# What does this Rrf2 family regulator ask of a nanobody?

The target is an Rrf2 family transcriptional regulator from an unclassified Chloroflexota bacterium, and the binder is a nanobody.

Target sequence: MRISTKGEYGIRAMLDLAHHYGEGYIQSSDIAERHQIPENYLCQLLITLRKAGLIRSRRGPQGGHMLSRPPEQISMAAVVIALEGPVAPMSCAQEGIVHDCHLGEACAVREVWLQITEATEKILEETSFRSLLQREKEGLAIRN

Starting nanobody sequence: EVQLVESGGGLVQAGGSLRLSCVASGITSPLRTVAWYRQPPGNERDWVATIIRERLFYADSVKGRFTVSRDNAKNTLYLQMNSLEPEDTATYYCWDDLRIIWGQGTLVTVSS

Here is the predicted structure of the unmutated complex.
Amino acid sequence: MRISTKGEYGIRAMLDLAHHYGEGYIQSSDIAERHQIPENYLCQLLITLRKAGLIRSRRGPQGGHMLSRPPEQISMAAVVIALEGPVAPMSCAQEGIVHDCHLGEACAVREVWLQITEATEKILEETSFRSLLQREKEGLAIRN
Amino acid sequence: EVQLVESGGGLVQAGGSLRLSCVASGITSPLRTVAWYRQPPGNERDWVATIIRERLFYADSVKGRFTVSRDNAKNTLYLQMNSLEPEDTATYYCWDDLRIIWGQGTLVTVSS
């Protein structure tokens, strides 16, 4: 799995909103400036994140964006899947694909892809945006 | 096609209980990261409760009164709502984080 620019910028935006959780709505222009994201591109990412239930948005001069729930209940899995799609490395490991067992070796290989998918989903599901913020603090402390 | 269908809403007196169900169809793997939201009349959709694999989370406003659970043999997410208050009146939606899909909603009305 390779994270695109869409995924990278979307994760930065979500981290910014997590840092400011509890401060009300955050303007997209402020997020874009802090994280060096082209504002028009950021606005499209925020629409995607809102449709995925990860943020709420409000129009007007007092409006902006905020997380839809506390950062400890928003997993990296939800954000990655919303921005990049399913995490399965092969289509045969994705939900809704008709599995044909006439390829005995393909069944064994598909089982490996299913294991990789499960492991990836578990890591991402167990990684909350609160834990990412905490890891940033610990990483800085360790390197000092 | 993956669909989430909520049921169990209705009219209930304050102090009463309701159990909501959300049945997932078209899935081939279990429900793992799923949530309940609610939208009070004229208001924004608010988070209620989440299951992330085996961990449970609740909004402060419902903690102690609501219990979220799931039965993966039936592909069903539940919300047990006890000690209901008029402020719990809303359309309740189920949500799947990994499949990026909402249910249609079920209306709960709590009369005083």

Every structure and every binding outcome described here comes from computer prediction, not from laboratory measurement. Residues are numbered sequentially along each chain, not by an antibody scheme.

## S29R

What happens when S29, in CDR1 of the starting design, the first template, becomes arginine?

The predicted effect is positive, and R29 joins the template. S29 offers only a backbone H-bond to the target's E95. R29 keeps that bond and adds salt bridges to target E118 and E121. The likely reason is charge: a positive side chain suits this acidic stretch of helix, which a small, neutral serine leaves unused.

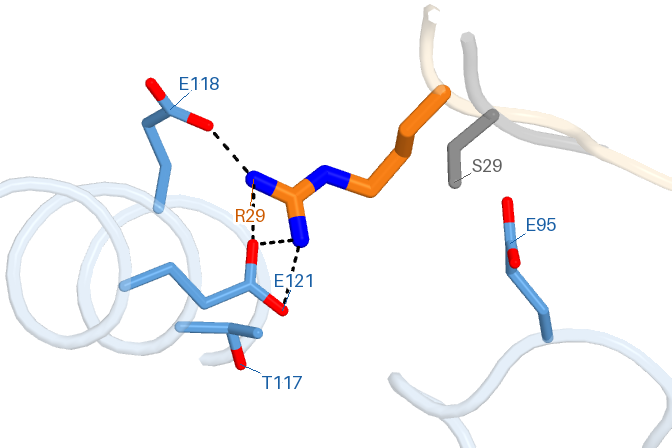
Close-up of S29R, with the old side chain in gray, the new one in orange and target residues E95, T117, E118 and E121 in blue. These views use one predicted model apiece and draw its polar contacts as dashes; only those that persist from model to model count as bonds in the text.

## I52Y and D97Y

Can tyrosine serve at both I52 in CDR2 and D97 in CDR3?

The pair is expected to reduce affinity greatly, so the template stays as it is. In the template, I52 lies against target Q73, while D97 forms a salt bridge with target R69 and touches A78. With both tyrosines in place, the model no longer settles on a trustworthy placement of the binder. Tyrosine cannot supply D97's negative charge, which may be part of the problem, but the two swaps are not separated here.

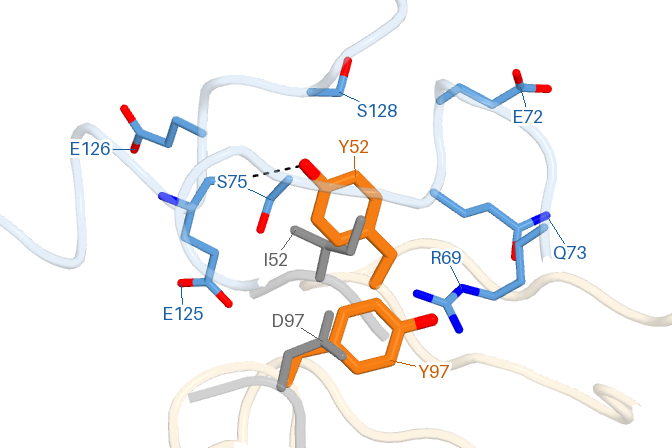
Close-up of I52Y and D97Y, with target residues R69, E72, Q73, S75, E125, E126 and S128.

## L98Y

Does L98, in CDR3, gain from becoming a larger, aromatic tyrosine?

No: the predicted effect is negative, and leucine stays. L98 nestles against target I81 and E125. Y98 still touches I81, shifts from E125 to E121, and even gains an H-bond to E121. Elsewhere, T33 loses its H-bond to target E125, while E44 picks up a salt bridge with target R56. An extra polar contact evidently does not guarantee a better prediction; perhaps the purely nonpolar leucine simply suits the spot beside I81 better.

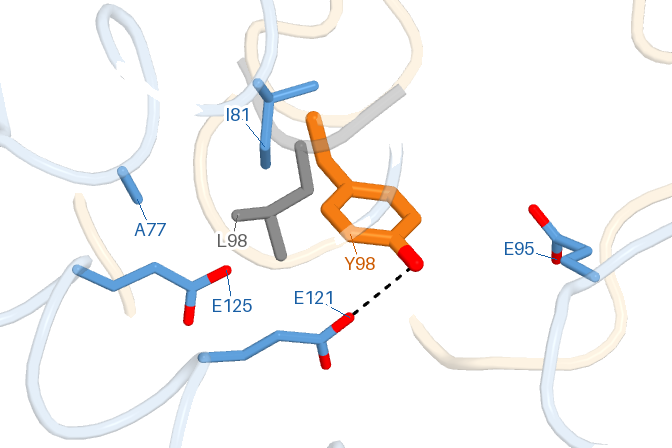
Close-up of L98Y, with target residues A77, I81, E95, E121 and E125.

## R32F and R99E

What if two arginines lose their positive charge, R32 in CDR1 to phenylalanine and R99 in CDR3 to glutamate?

A large drop in affinity is predicted, and both arginines remain. R32 makes salt bridges with target E118, E121 and E125; R99 makes one with target E95. After the swaps, the predicted placement is no longer reliable. Charge is the probable cause: F32 cannot pair with acids, and E99 would bring a negative charge towards the negative E95. How much each swap contributes is unknown.

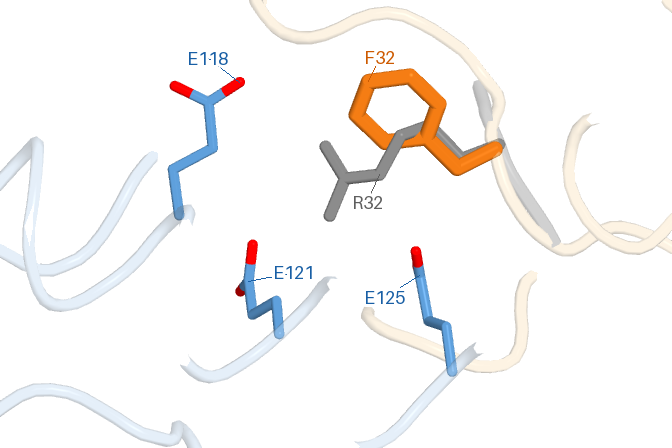
Close-up of R32F, with target residues E118, E121 and E125.

## R55Y and D97Q

Could R55 in CDR2 become tyrosine while D97 in CDR3 becomes glutamine?

This step is expected to reduce affinity sharply, and the template does not change. R55 only grazes target E125 and E126, so it has little contact to lose. D97 has more at stake: its salt bridge with target R69 and its contact with A78. Again the model finds no dependable placement. Glutamine is polar but uncharged, so it cannot replace the salt bridge, a plausible though unisolated cause.

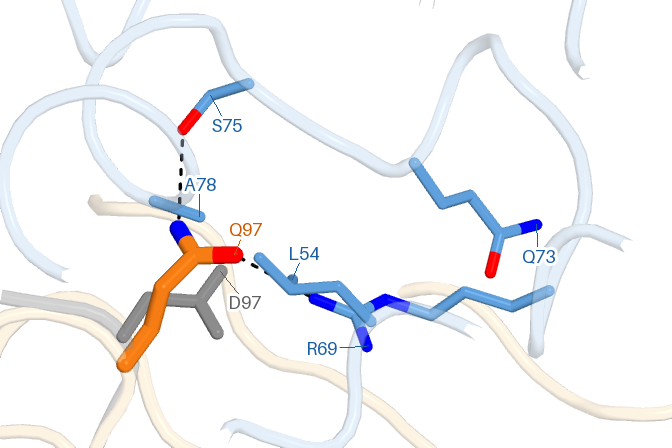
Close-up of D97Q, with target residues L54, R69, Q73, S75 and A78.

## I27N and L98M

How do asparagine at I27, in CDR1, and methionine at L98, in CDR3, fare together?

The predicted effect is essentially neutral, and neither swap is carried forward. I27 only skims target E95, and N27 has no lasting contact. M98 keeps L98's contacts with target I81 and E125 and adds A77 and E121, as might be expected of another nonpolar side chain. Around them, Y37 gains an H-bond to target S68 and E44 gains salt bridges with R56 and R58, but T28 loses its backbone H-bond to E95 and R29 its salt bridge with E118.

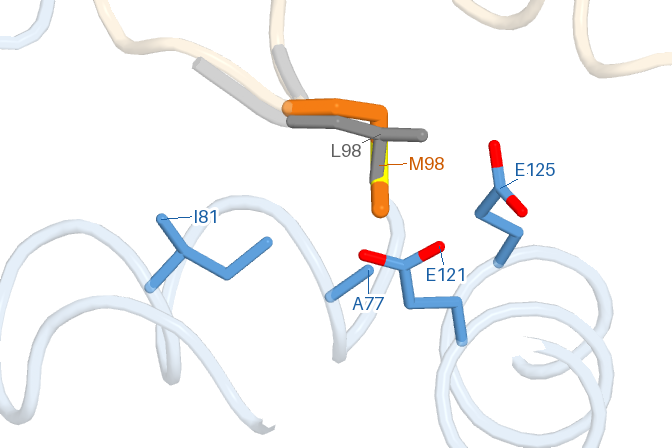
Close-up of L98M, with target residues A77, I81, E121 and E125.

## T33S and F57T

Do smaller side chains work at T33 in CDR1 and F57 in CDR2?

Together they are expected to enhance affinity, and S33 and T57 both enter the template. S33 preserves the H-bond that T33 makes to target E125. F57 merely rests against target Q73, whereas T57 keeps that contact and adds an H-bond. A small polar side chain may suit the polar Q73 better than an aromatic ring, although the gain belongs to the pair.

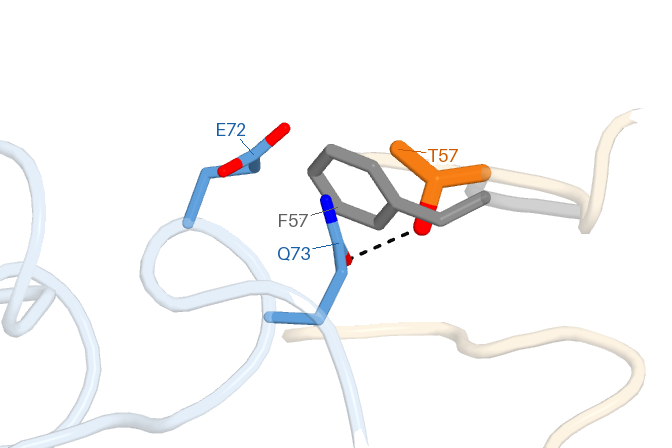
Close-up of F57T, with target residues E72 and Q73.

## I52D and R53E

What does acid do in CDR2, with aspartate at I52 and glutamate at R53?

The predicted effect is negative, so I52 and R53 are retained. I52 touches target E125; D52 puts a like charge near it. R53 holds salt bridges with target E118 and E125 and lies along K122, but E53 keeps no stable contact. R29 and R32 also lose salt bridges, both with E118 and R32 with E121 too, while I100 gains contact with A78. Repulsion between acids is the likely explanation for the pair.

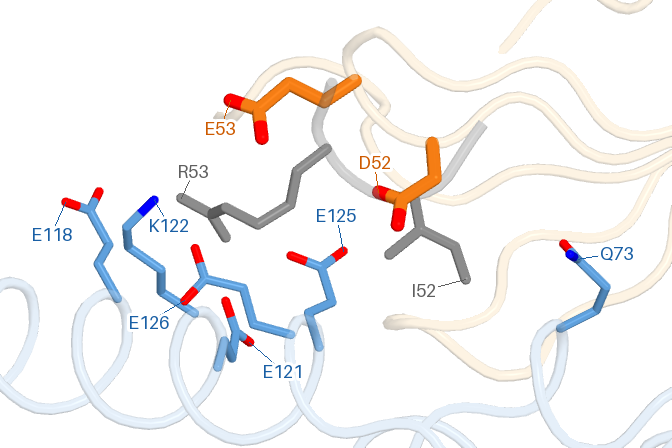
Close-up of R53E and I52D, with target residues Q73, E118, E121, K122, E125 and E126.

## R29S and S33T

Can CDR1 return to its original residues, serine at R29 and threonine at S33?

Affinity is expected to fall, and the template keeps R29 and S33. S29 retains the backbone H-bond to target E95 but gives up the salt bridges with E118 and E121. T33 keeps the H-bond to target E125 and adds some contact with it. The lost charge pairing fits the decline, though both positions change at once.

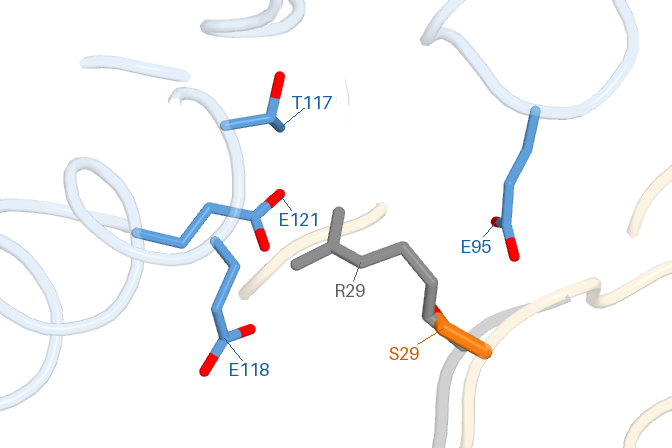
Close-up of R29S, with target residues E95, T117, E118 and E121.

## R29N and I100E

What follows from asparagine at R29, in CDR1, and glutamate at I100, in CDR3?

A severe loss is predicted, and both swaps are dropped. N29 keeps only the backbone H-bond to target E95, without R29's salt bridges. I100 sits against target A52, I81 and A82; E100 leaves A52 but gains an H-bond to the backbone of A82. L98 newly touches A77, and S33 loses its H-bond to E125. Placing a charge against nonpolar residues is probably costly, on top of the charge lost at position 29.

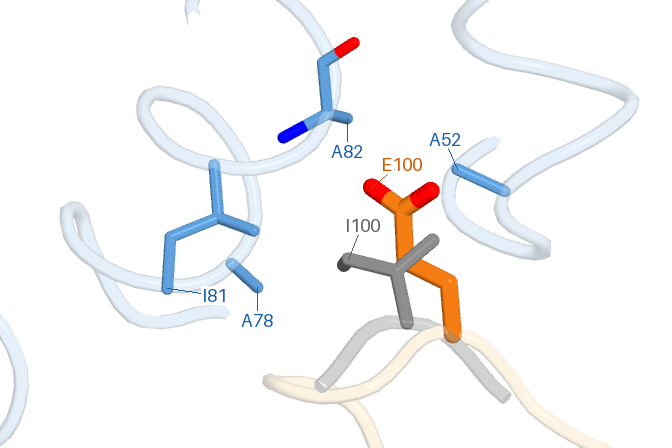
Close-up of I100E, with target residues A52, A78, I81 and A82.

## I52Q and I100Q

Can glutamine replace isoleucine at both I52 in CDR2 and I100 in CDR3?

Yes, the predicted effect is positive, and Q52 and Q100 become part of the template. I52's contact with target E125 gives way to an H-bond from Q52 to the backbone of Q73. Q100 still lies against target I81 and A82, though not A52. There are losses too: S33's H-bond to E125 and R53's contacts with K122 and E125. The new H-bond may help, but the contacts do not fully explain the gain or divide it between the swaps.

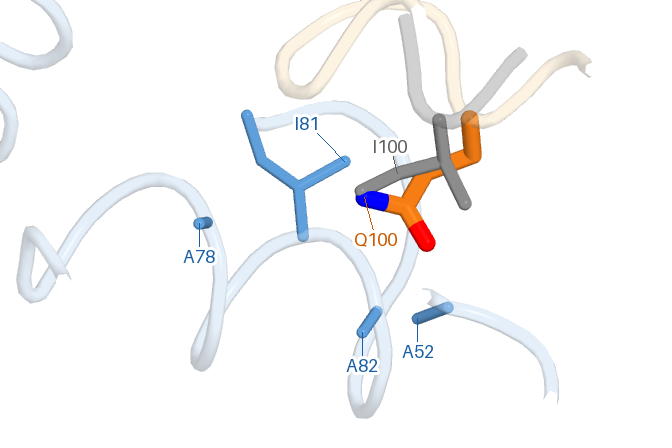
Close-up of I100Q, with target residues A52, A78, I81 and A82.

## I27V and L98Y

With the glutamines in place, how does tyrosine at L98 in CDR3 perform alongside valine at I27 in CDR1?

The pair is expected to reduce affinity, leaving the template intact. V27 grazes target E95 just as I27 does. Y98 keeps contact with target I81 and E125, reaches E121 and forms an H-bond to E125. R53 regains contact with E125, yet Q52 loses its H-bond to the backbone of Q73. As before, a polar hydroxyl beside I81 may offset what the tyrosine gains.

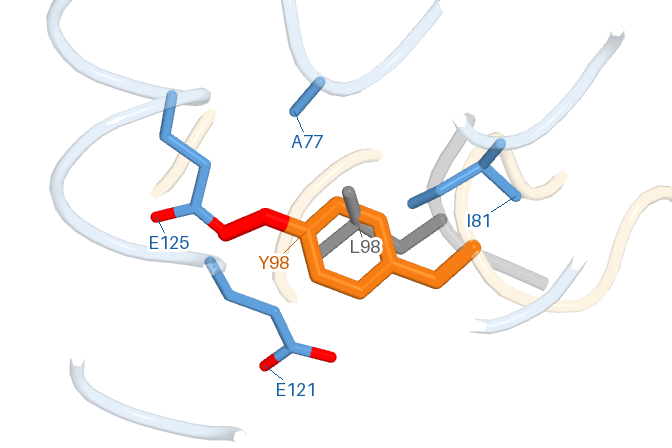
Close-up of L98Y, with target residues A77, I81, E121 and E125.

## D97H

Will histidine, tried on its own, do the work of D97 in CDR3?

It is expected to reduce affinity drastically, so D97 stays. The aspartate's salt bridge with target R69 and contact with A78 give way to a model without a credible placement. Since this is the only swap, the loss can be assigned to it. The simplest inference is that histidine lacks the negative charge that pairs with R69.

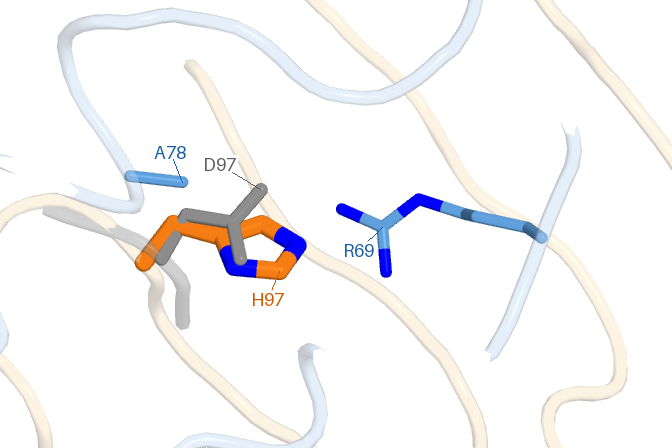
Close-up of D97H, with target residues R69 and A78.

## R53H and R55N

Does CDR2 need both of its arginines, or can R53 become histidine and R55 asparagine?

Little change is predicted, and the template keeps its arginines. H53 trades R53's salt bridge with target E125 for simple contact. R55 scarcely meets target E72 and Q73, and N55 has no lasting partner. S33 regains its H-bond to E125 and E44 engages R56, while Q52 loses its H-bond to the backbone of Q73. These gains and losses may roughly cancel.

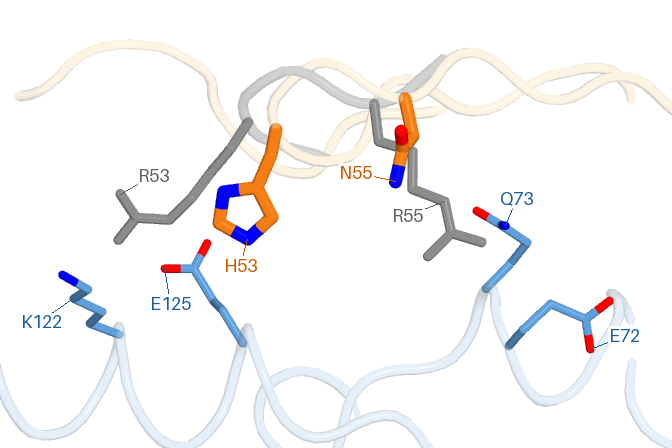
Close-up of R53H and R55N, with target residues E72, Q73, K122 and E125.

## T57E and Q100F

What do glutamate at T57, in CDR2, and phenylalanine at Q100, in CDR3, bring?

The predicted effect is negative, and neither is adopted. E57 still touches target Q73 but loses T57's H-bond. F100 reaches target A52 and A82 but gives up I81. R29 and R32 each lose a salt bridge with E118. The lost polar contacts may matter, but nothing shows which swap is responsible.

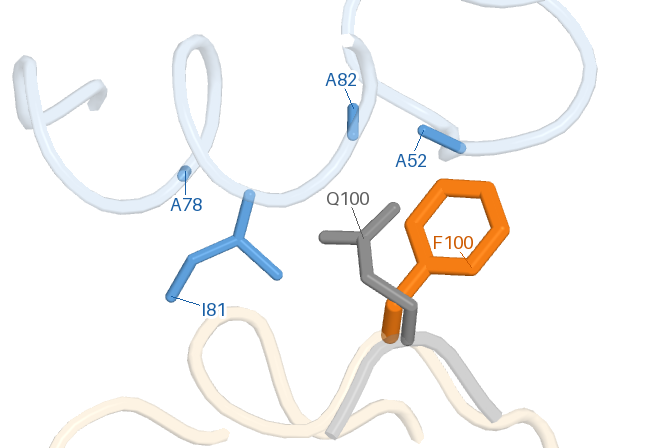
Close-up of Q100F, with target residues A52, A78, I81 and A82.

## R32K and D97E

Is like charge enough, with lysine for R32 in CDR1 and glutamate for D97 in CDR3?

Not for this pair: a large reduction in affinity is predicted, and the template holds. K32 keeps salt bridges with target E118 and E121 but loses E125. E97 still touches A78, yet exchanges the salt bridge with R69 for an H-bond to S75. Although Q52 and R53 pick up contacts with E125, W47 loses P70, and Q52 and T57 lose their H-bonds to Q73. Glutamate's extra length may spoil the pairing with R69.

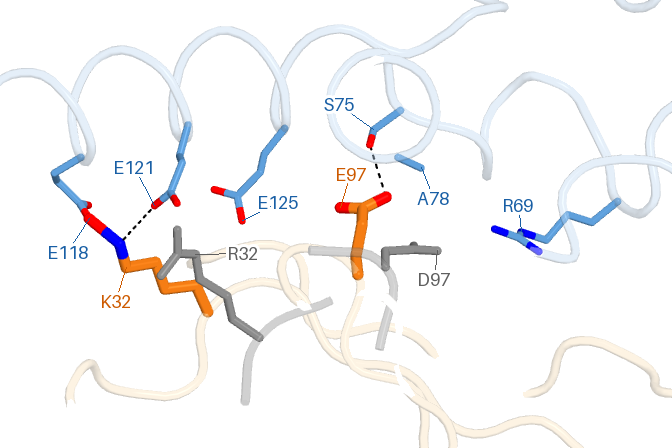
Close-up of R32K and D97E, with target residues R69, S75, A78, E118, E121 and E125.

## R32K and W95V

And if lysine at R32 is joined by valine at W95, in CDR3?

The expected result is weaker affinity, so R32 and W95 stay. K32 holds only the salt bridge with target E118. W95 rests on target A52 and makes an H-bond to its backbone; V95 keeps no stable contact. Valine is smaller and has no polar group to replace that bond. New polar contacts from Y37, T50 and R55 do not rescue the prediction, and the two swaps remain entangled.

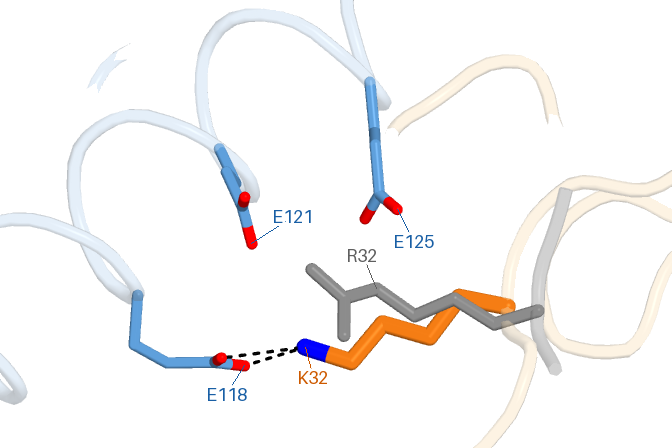
Close-up of R32K, with target residues E118, E121 and E125.

## Which design stands at the end?

The overall best is the template set by I52Q and I100Q, which also carries S29R, T33S and F57T. It is predicted to be far better than the starting design, with moderate confidence in its interface.

Final nanobody sequence: EVQLVESGGGLVQAGGSLRLSCVASGITRPLRSVAWYRQPPGNERDWVATIQRERLTYADSVKGRFTVSRDNAKNTLYLQMNSLEPEDTATYYCWDDLRQIWGQGTLVTVSS

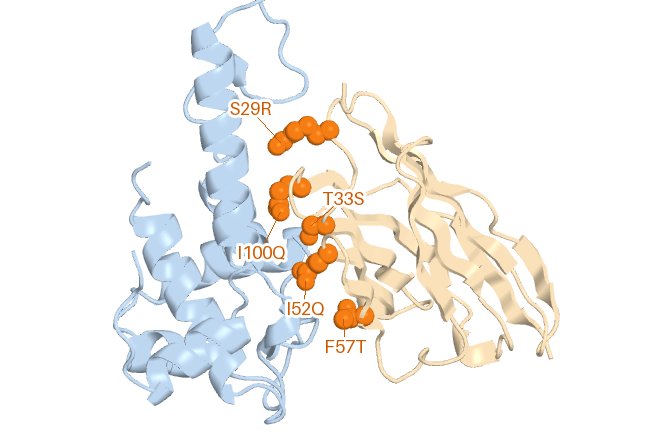
The whole final complex, with the target in pale blue, the binder in pale orange and the side chains that differ from the start as orange spheres.

## What does this target want from a binder?

The predictions favor positive charge in CDR1 facing the target's acidic helix residues E118, E121 and E125. Arginine at 29 has the clearest support, since it helps when introduced alone. Arginine at 32 looks preferable to lysine or phenylalanine, though its replacements were always tested with another swap. R99 faces target E95, where an acid looks risky.

The firmest requirement is aspartate at 97, paired with target R69. Tyrosine, glutamine, histidine and glutamate all accompany large predicted losses, and histidine does so alone.

Beside target I81, position 98 favors a nonpolar side chain: leucine is best supported, methionine looks tolerable, and tyrosine disappoints despite added H-bonds. At 100, neutral glutamine is favored over glutamate or phenylalanine, while W95 appears worth keeping against A52; these judgments rest on paired swaps.

In CDR2, the predictions favor polar, uncharged side chains near Q73: glutamine at 52 and threonine at 57. Acids at 52, 53 and 57 appear only in weaker pairs and are best avoided. Position 53 may tolerate histidine, and 55 seems to matter little. Above all, match the target's charges, and do not count on an added H-bond to make up for a poorly suited side chain.